# Designing a minibinder for propanediol utilization kinase

The target is propanediol utilization kinase from Streptococcus.

Target sequence: MSRSHWYSCPGSCGELFQGVKDGQEFLLTYGINRKSYARLVREEEETNCSPGEKVSKVLKQLAPLKDGWKLEKKSTLPIGKGMSSSTADMLAGLQALAVFQNRYLTAEELTTFCCQIEPTDSIAFADWTVINPLTGQILFQTDWKPEIYVYILEPRKTEWTVDLARMTESPSYPIQASQALLDYFKEACRSKNEVLLGQIATTSALLNNTRLPKPYLEDIITLVNQLGLLGVNVAHSGTVVGILMTKSQLPLISVIEANFSKGEIGKYYDQRYLSKICFEGVRRVKGG

Starting binder: MSKREQEYRTTKAQLDFLAEKLEEVAGEILSDPDTTSDEMAEAMRQATNEALEYLNELRRKAA

In silico complex, binder last:
């Protein structure tokens, strides 16, 4: 055998919501249809790209590679835009290595490994999971799987090109408003209320704008409210913005485009595309 | 202070006011056990719209 099976992890379009409760940061990261892939191959194999420093570091924490083997990674996720590229790469690599050595890691174990490298997100979980990004501690988890689509607003700019102002002030969340968001999320899950879910995301996005401003966010929220769409979410660290919608609202994308295509909003968010929100987590790729 | 830092501080002060407004709405909603999740969603939507209108008014006065 010269190759193991492929393992995949979805990327994201940022966080559904985020904040602070009882002194703990929290976030929920949802998956999209763009993914990172990893497998083990013989060292002699030509591969298209290296796994990168963070992936190599996290794999060493799990186990040494077997002599004569190396990790192959493939990803279409952009770097530095808040789309979970780094985390997805590490998660796919960890599970590929683990299974290659007759182990299986849970999403919680995978997330704990990633926390040793950098603050992480909850993309490893198939179910929506609210975590502390610094520790990986689970604060809340739901088996509710609403059918939601995201119209992704991906600017060409990365966090690296916009994060200088962040470094001159300590970011903070409004503490009491943030705590209420988690309680509202629990109610949205209990009642399976997608409209409430969208309002939670939009409120979180606006509150986060004091920490890491997203250009034109208020204009985007105004349009979303005028069209009756579910809401807007933002990346915790990065530049992407998501417009959340139901399946029946997808025809309204043409109205969004009419508003963006001739103006400064569309010039800034110059890559725009649709994804269904997915509930996969880290998984083996069938047939690969 | 850079222009970006001045915009950040102004935006933060305005959004702190928004957070207080949203916190008031949350307290009213959560104190009534008969409030439905649809009523919660509508109240949040209205609070967000009022806050955006307030931010727009502040920006018009500053221009």
């Amino acid at each position: 055998m010269s190759r193991s099976h492929w393992y995949s992890c979805p990327g994201s379009c940022g966080e559904l919501f985020q904040g602070v409760k009882d002194g703990q940061e929290f976030l929920l990261t949802y998956g999209i249809n763009r993914k990172s892939y990893a497998r083990l191959v013989r060292e002699e194999e030509e591969t298209n790209c290296s796994p990168g420093e963070k992936v190599s570091k996290v794999l060493k924490q799990l186990a040494p590679l077997k002599d004569g083997w190396k990790l192959e990674k493939k990803s279409t996720l952009p770097i530095g835009k808040g789309m979970s590229s780094s985390t997805a790469d590490m998660l796919a690599g960890l599970q590929a290595l683990a299974v290659f050595q007759n182990r299986y890691l849970t999403a919680e174990e995978l997330t704990t490994f990633c926390c040793q490298i950098e603050p992480t997100d909850s993309i490893a979980f198939a179910d929506w999971t609210v975590i502390n990004p610094l520790t990986g501690q689970i604060l809340f988890q739901t088996d509710w799987k609403p059918e939601i689509y995201v119209y992704i607003l991906e600017p060409r700019k990365t966090e690296w090109t916009v994060d200088l102002a962040r470094m001159t002030e300590s970011p903070s969340y409004p503490i009491q408003a943030s705590q209420a968001l988690l309680d509202y999320f629990k109610e949205a899950c209990r009642s399976k209320n997608e409209v409430l879910l969208g309002q939670i995301a939009t409120t979180s996005a606006l509150l986060n704008n004091t920490r890491l401003p997203k250009p034109y966010l208020e204009d985007i929220i105004t349009l979303v409210n005028q069209l009756g769409l579910l809401g807007v979410n933002v990346a915790h660290s990065g530049t992407v913005v998501g417009i959340l919608m139901t399946k029946s609202q997808l025809p309204l994308i043409s109205v969004i485009e009419a508003n963006f295509s001739k103006g400064e909003i569309g010039k800034y968010y110059d890559q725009r595309y649709l994804s269904k929100i997915c509930f996969e987590g880290v998984r083996r790729v069938k047939g690969g | 202070m850079s222009k970006r830092e001045q915009e950040y501080r102004t935006t933060k002060a305005q959004l702190d006011f928004l957070a207080e407004k949203l916190e008031e709405v949350a307290g009213e909603i959560l104190s009534d056990p008969d409030t439905t999740s649809d009523e919660m969603a509508e109240a949040m939507r209205q609070a967000t719209n009022e806050a955006l209108e307030y931010l727009n008014e502040l920006r018009r006065k500053a221009a």

All structures and binding changes here are computed predictions, not laboratory observations.

## Helix 3 and its neighbours

What happens when the starting binder, the first parent, takes p.Arg4Ile + p.Thr48Val?

Result: A large predicted loss. Binder position 4, in helix 1, makes no lasting contact either way. In helix 3, Val48 grazes target Thr202, Thr203, Leu206 and Ile221 as threonine does, and also Asn225. The binder shifts, but these contacts hardly explain the loss.

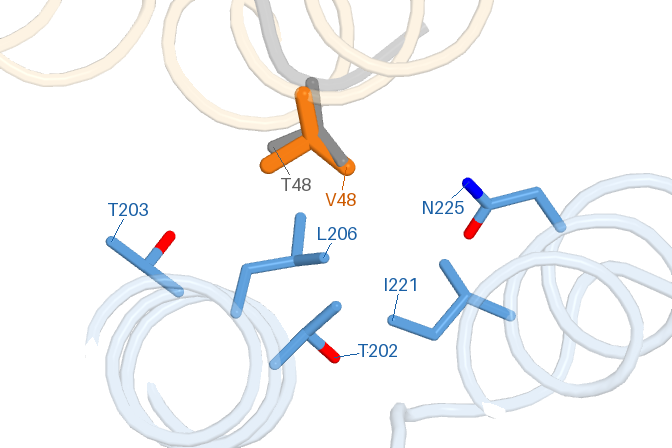
The p.Thr48Val swap near target Thr202, Thr203, Leu206, Ile221 and Asn225, with the old side chain gray, the new one orange and target residues blue. These views use one predicted model apiece and draw its polar contacts as dashes; only those that persist from model to model count as bonds in the text.

How does helix 3 respond to p.Met44His + p.Leu55Arg?

Result: The pair is predicted to impair binding severely, and no reliable bound structure emerges. The parent's Met44 nestles among target Tyr184, Gln199, Ile200 and Thr203, while its Leu55 rests against target Glu218. Both swaps make a hydrophobic side chain polar, so either could be responsible.

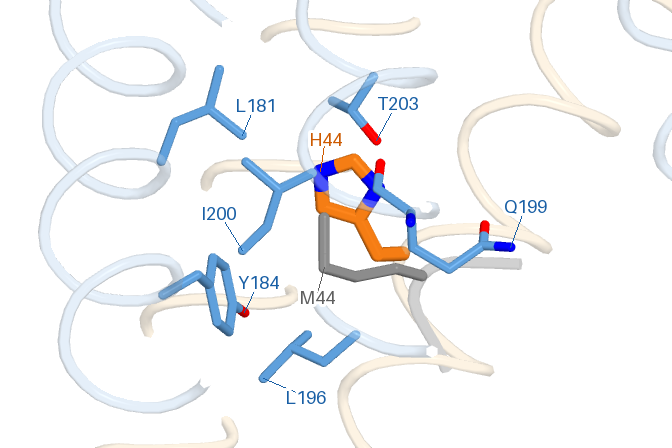
The p.Met44His swap, laid onto the parent's pose, among target Leu181, Tyr184, Leu196, Gln199, Ile200 and Thr203.

What about p.Leu22Met + p.Ser37Tyr?

Result: This variant is expected to reduce affinity sharply and cannot be placed with confidence. In the parent, Leu22 of helix 2 lies against target Thr203 and Leu207, and Ser37 of helix 3 hydrogen-bonds to target Ser191 and Asn193. Tyrosine may be too bulky there, though methionine could also contribute.

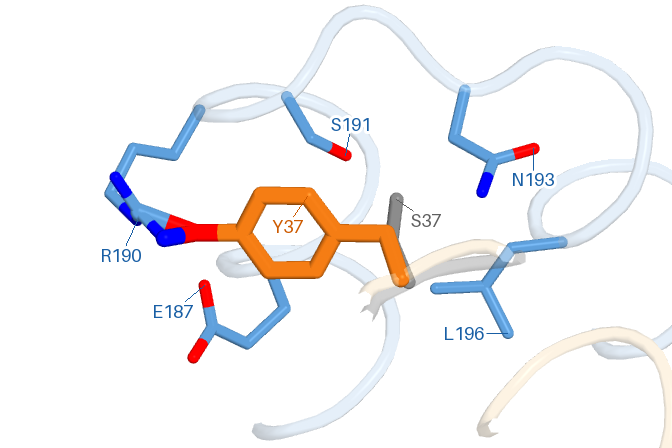
The p.Ser37Tyr swap beside target Glu187, Arg190, Ser191, Asn193 and Leu196.

What follows from p.Glu5Phe + p.Arg45Glu?

Result: The combination is predicted to be harmful. Binder position 5 still has no stable partner, and Glu45 leans on target Gln199 just as arginine does. The reversed charge or an exposed phenylalanine might matter, but the contacts offer no explanation.

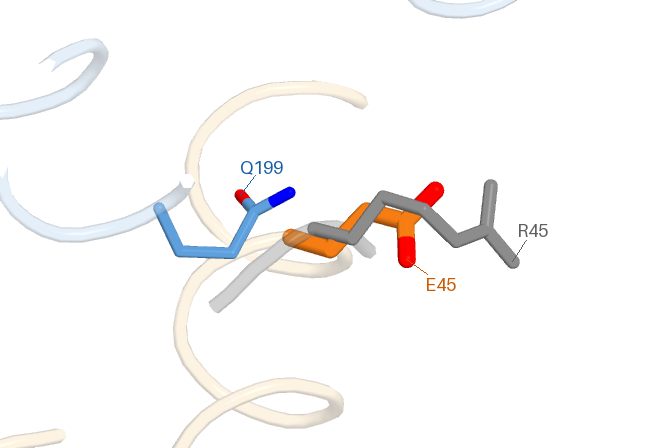
The p.Arg45Glu swap next to target Gln199.

## Around helix 2

What does p.Glu24Lys do on its own?

Result: A predicted gain, making this variant the parent. Neither side chain at binder position 24 holds a contact with the target, so the effect is presumably indirect, perhaps through overall charge or helix stability.

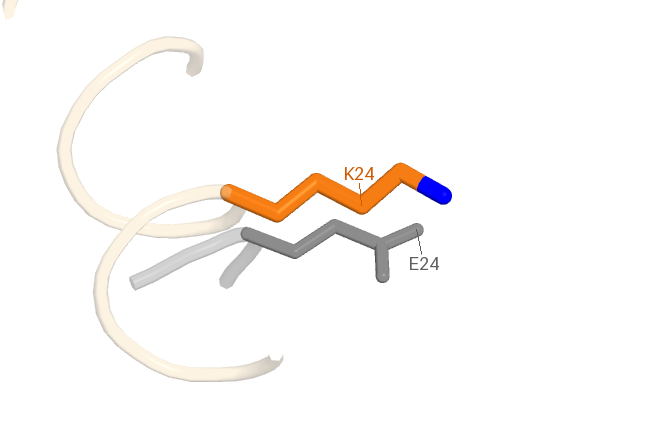
The p.Glu24Lys swap, with no target residue near enough to draw.

How does this parent fare with p.Met44Gln + p.Arg59His?

Result: The swaps are predicted to be very harmful, leaving no dependable pose. The parent's Arg59 only brushes target Glu218, whereas its Met44 fills the site around target Tyr184 and Ile200. Both polar replacements at 44 accompany large predicted losses, suggesting a need for hydrophobicity, though neither is tested alone.

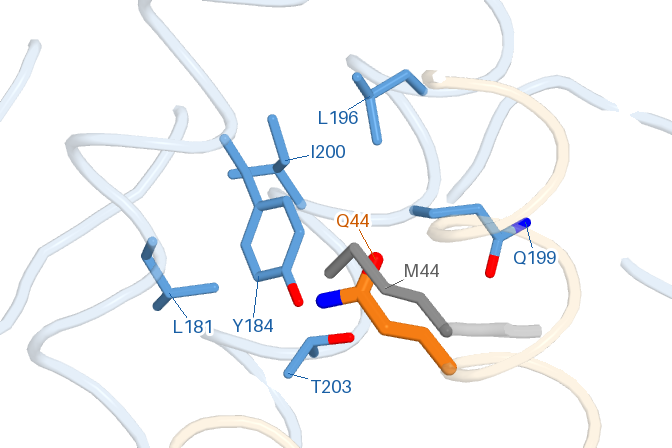
The p.Met44Gln swap, overlaid on the parent's pose, amid target Leu181, Tyr184, Leu196, Gln199, Ile200 and Thr203.

What comes of p.Thr10Phe + p.Leu15Gln?

Result: The pair is predicted to be harmless but no real help, so the parent stays. Phe10, in a binder loop, reaches target Asn209 and Thr210, where threonine has no steady contact. Gln15 gives up leucine's contact with target Leu207 but hydrogen-bonds to the Thr210 backbone. The pose moves and helix 1 makes new contacts, so gains and costs may cancel.

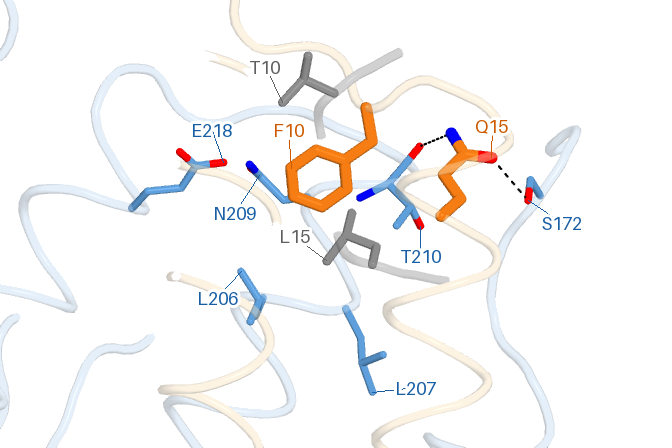
The p.Thr10Phe + p.Leu15Gln swaps near target Ser172, Leu206, Leu207, Asn209, Thr210 and Glu218.

What if helix 2 carries p.Ala19Asp + p.Ala26Leu?

Result: This variant is expected to enhance affinity and becomes the parent. Ala19 touches target Pro174, whereas Asp19 meets Ile175 and hydrogen-bonds to the backbone of Gln176 and Ala177. These begin a target helix, where free backbone NH groups typically welcome a carboxylate. Leu26 settles against target Ala177 and Tyr184, where alanine barely reaches the surface.

As the binder repositions, its Glu23 bonds to target Gln179 and its Thr48 to Thr203, while its Leu18 and Leu22 lose some packing. Either swap could supply the benefit.

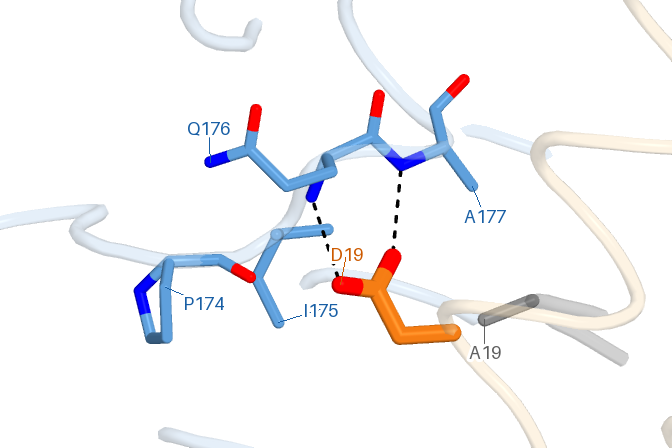
The p.Ala19Asp swap beside target Pro174, Ile175, Gln176 and Ala177.

## Where helices 2 and 3 meet the target

What is the effect of p.Met40Asn + p.Ala41Gln?

Result: Binding is predicted to suffer greatly, and no convincing complex forms. The parent's Met40 covers target Tyr184 and Glu187, and its Ala41 faces Val195 and Leu196. Polar amides probably suit this largely hydrophobic patch poorly.

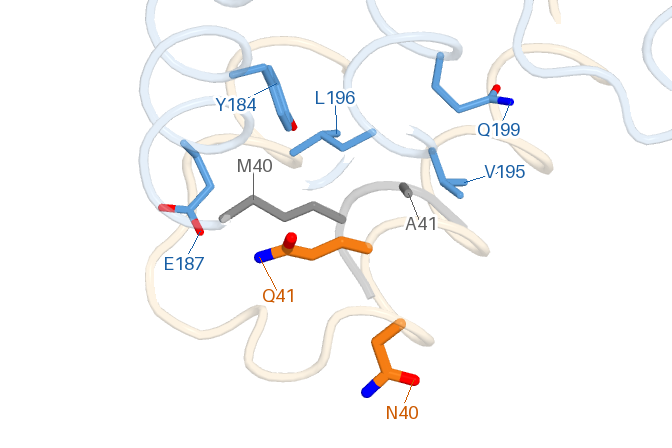
The p.Met40Asn + p.Ala41Gln swaps, placed on the parent's pose, facing target Tyr184, Glu187, Val195, Leu196 and Gln199.

How do p.Asp19Asn + p.Leu26Phe compare with the parent?

Result: They are predicted to impair binding. Asn19 keeps the hydrogen bond to the backbone of target Ala177 but loses the one to Gln176. Phe26 adds target Ala180, yet its backbone no longer bonds to Tyr184, and binder Glu23 lets go of Gln179. A neutral amide may cap the target helix less well, although the larger ring could also be at fault.

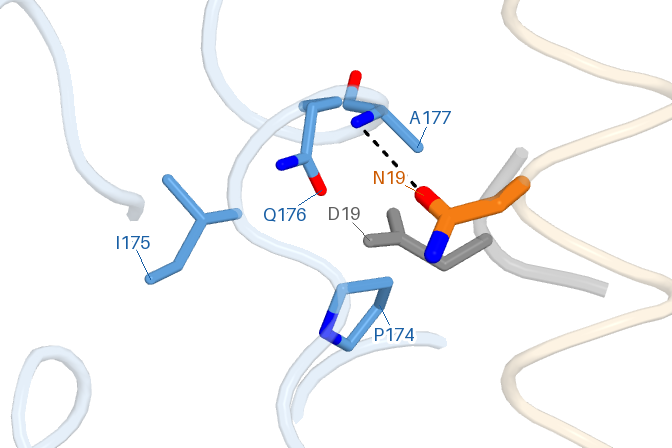
The p.Asp19Asn swap near target Pro174, Ile175, Gln176 and Ala177.

What happens with two aromatic rings, p.Leu22Tyr + p.Leu52Phe?

Result: A steep predicted loss. Tyr22 presses on target Thr203, Leu206 and Leu207, where leucine makes only glancing contact, and Phe52 adds target Ile221 to Leu206 and Glu218. However, the binder moves, and its Thr48 and Asn49 lose hydrogen bonds to target Thr203 and Asn225. Extra bulk may disturb the surrounding fit.

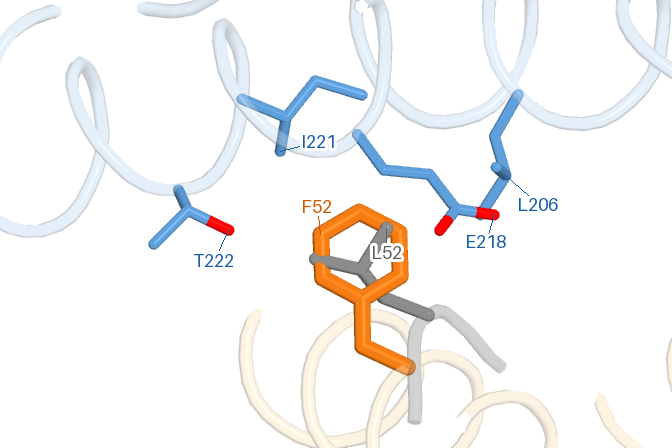
The p.Leu52Phe swap among target Leu206, Glu218, Ile221 and Thr222.

Where does p.Leu15Gln + p.Ala41Val lead?

Result: The variant is predicted to improve binding and takes over as parent. Leucine simply rests on target Thr210, while Gln15 hydrogen-bonds to its side chain and backbone and also touches Ile175. Val41 keeps target Leu196 but loses Val195. In the shifted pose, binder Met1 and Arg4 engage target Pro213 and Tyr216, and binder Ser37 releases Ser191 and Asn193. Gln15 brings no net predicted gain in its earlier pairing, so context may matter, and neither swap can claim sole credit.

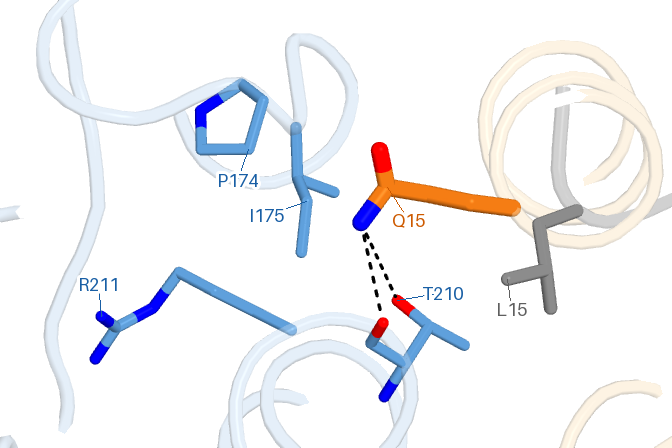
The p.Leu15Gln swap beside target Pro174, Ile175, Thr210 and Arg211.

## Helix 3 beside target Glu218

What does p.Leu55His do alone?

Result: It is expected to reduce affinity greatly. Leu55 lies against target Leu206 and Glu218, but histidine retains only Glu218. The binder shifts, gaining some helix 2 contacts while its Met1 and Arg4 lose contacts with the target's Pro213–Tyr216 loop. Hydrophobic packing here seems important, consistent with the earlier Arg55 variant.

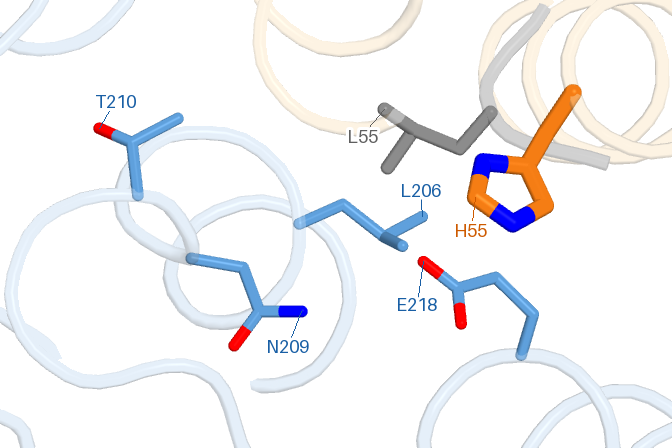
The p.Leu55His swap near target Leu206, Asn209, Thr210 and Glu218.

And the neighbouring swap, p.Asn56Ser?

Result: Essentially no predicted change, so the parent is kept. The shorter serine only skims target Glu218, which asparagine packs against. Binder Arg59 now leans on that glutamate, possibly compensating.

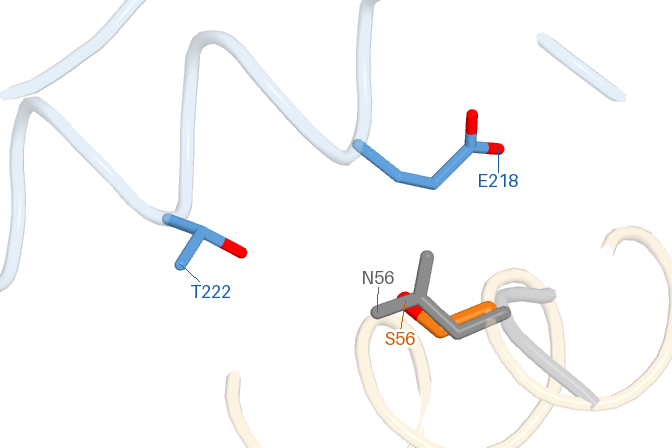
The p.Asn56Ser swap next to target Glu218 and Thr222.

## The whole interface

The best design carries p.Leu15Gln + p.Ala19Asp + p.Glu24Lys + p.Ala26Leu + p.Ala41Val. It has a confidently modelled interface and a large predicted gain over the start.

Final binder: MSKREQEYRTTKAQQDFLDEKLEKVLGEILSDPDTTSDEMVEAMRQATNEALEYLNELRRKAA

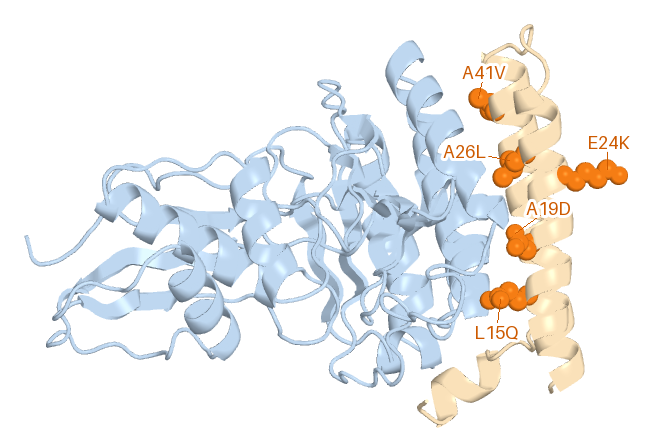
The final complex, with the target pale blue, the binder pale orange and side chains that differ from the start as orange spheres.

The predictions favor hydrophobic side chains of moderate size at the centre: binder Leu26, Met40, Val41 and Met44 around target Tyr184 and Leu196, Leu22 on target Leu207, and Leu52 and Leu55 on target Leu206. Around these they favor hydrogen-bonding groups, with binder Asp19 at the backbone of target Gln176 and Ala177, Gln15 at Thr210 and Thr48 at Thr203. Lysine is preferred to glutamate at binder position 24, and position 56 tolerates serine.

The predictions argue against polar residues at binder positions 40, 41, 44 and 55, and against aromatic rings at 22, 26, 37 and 52. Of these warnings, only histidine at 55 is tested alone, so the rest remain inferences from paired swaps.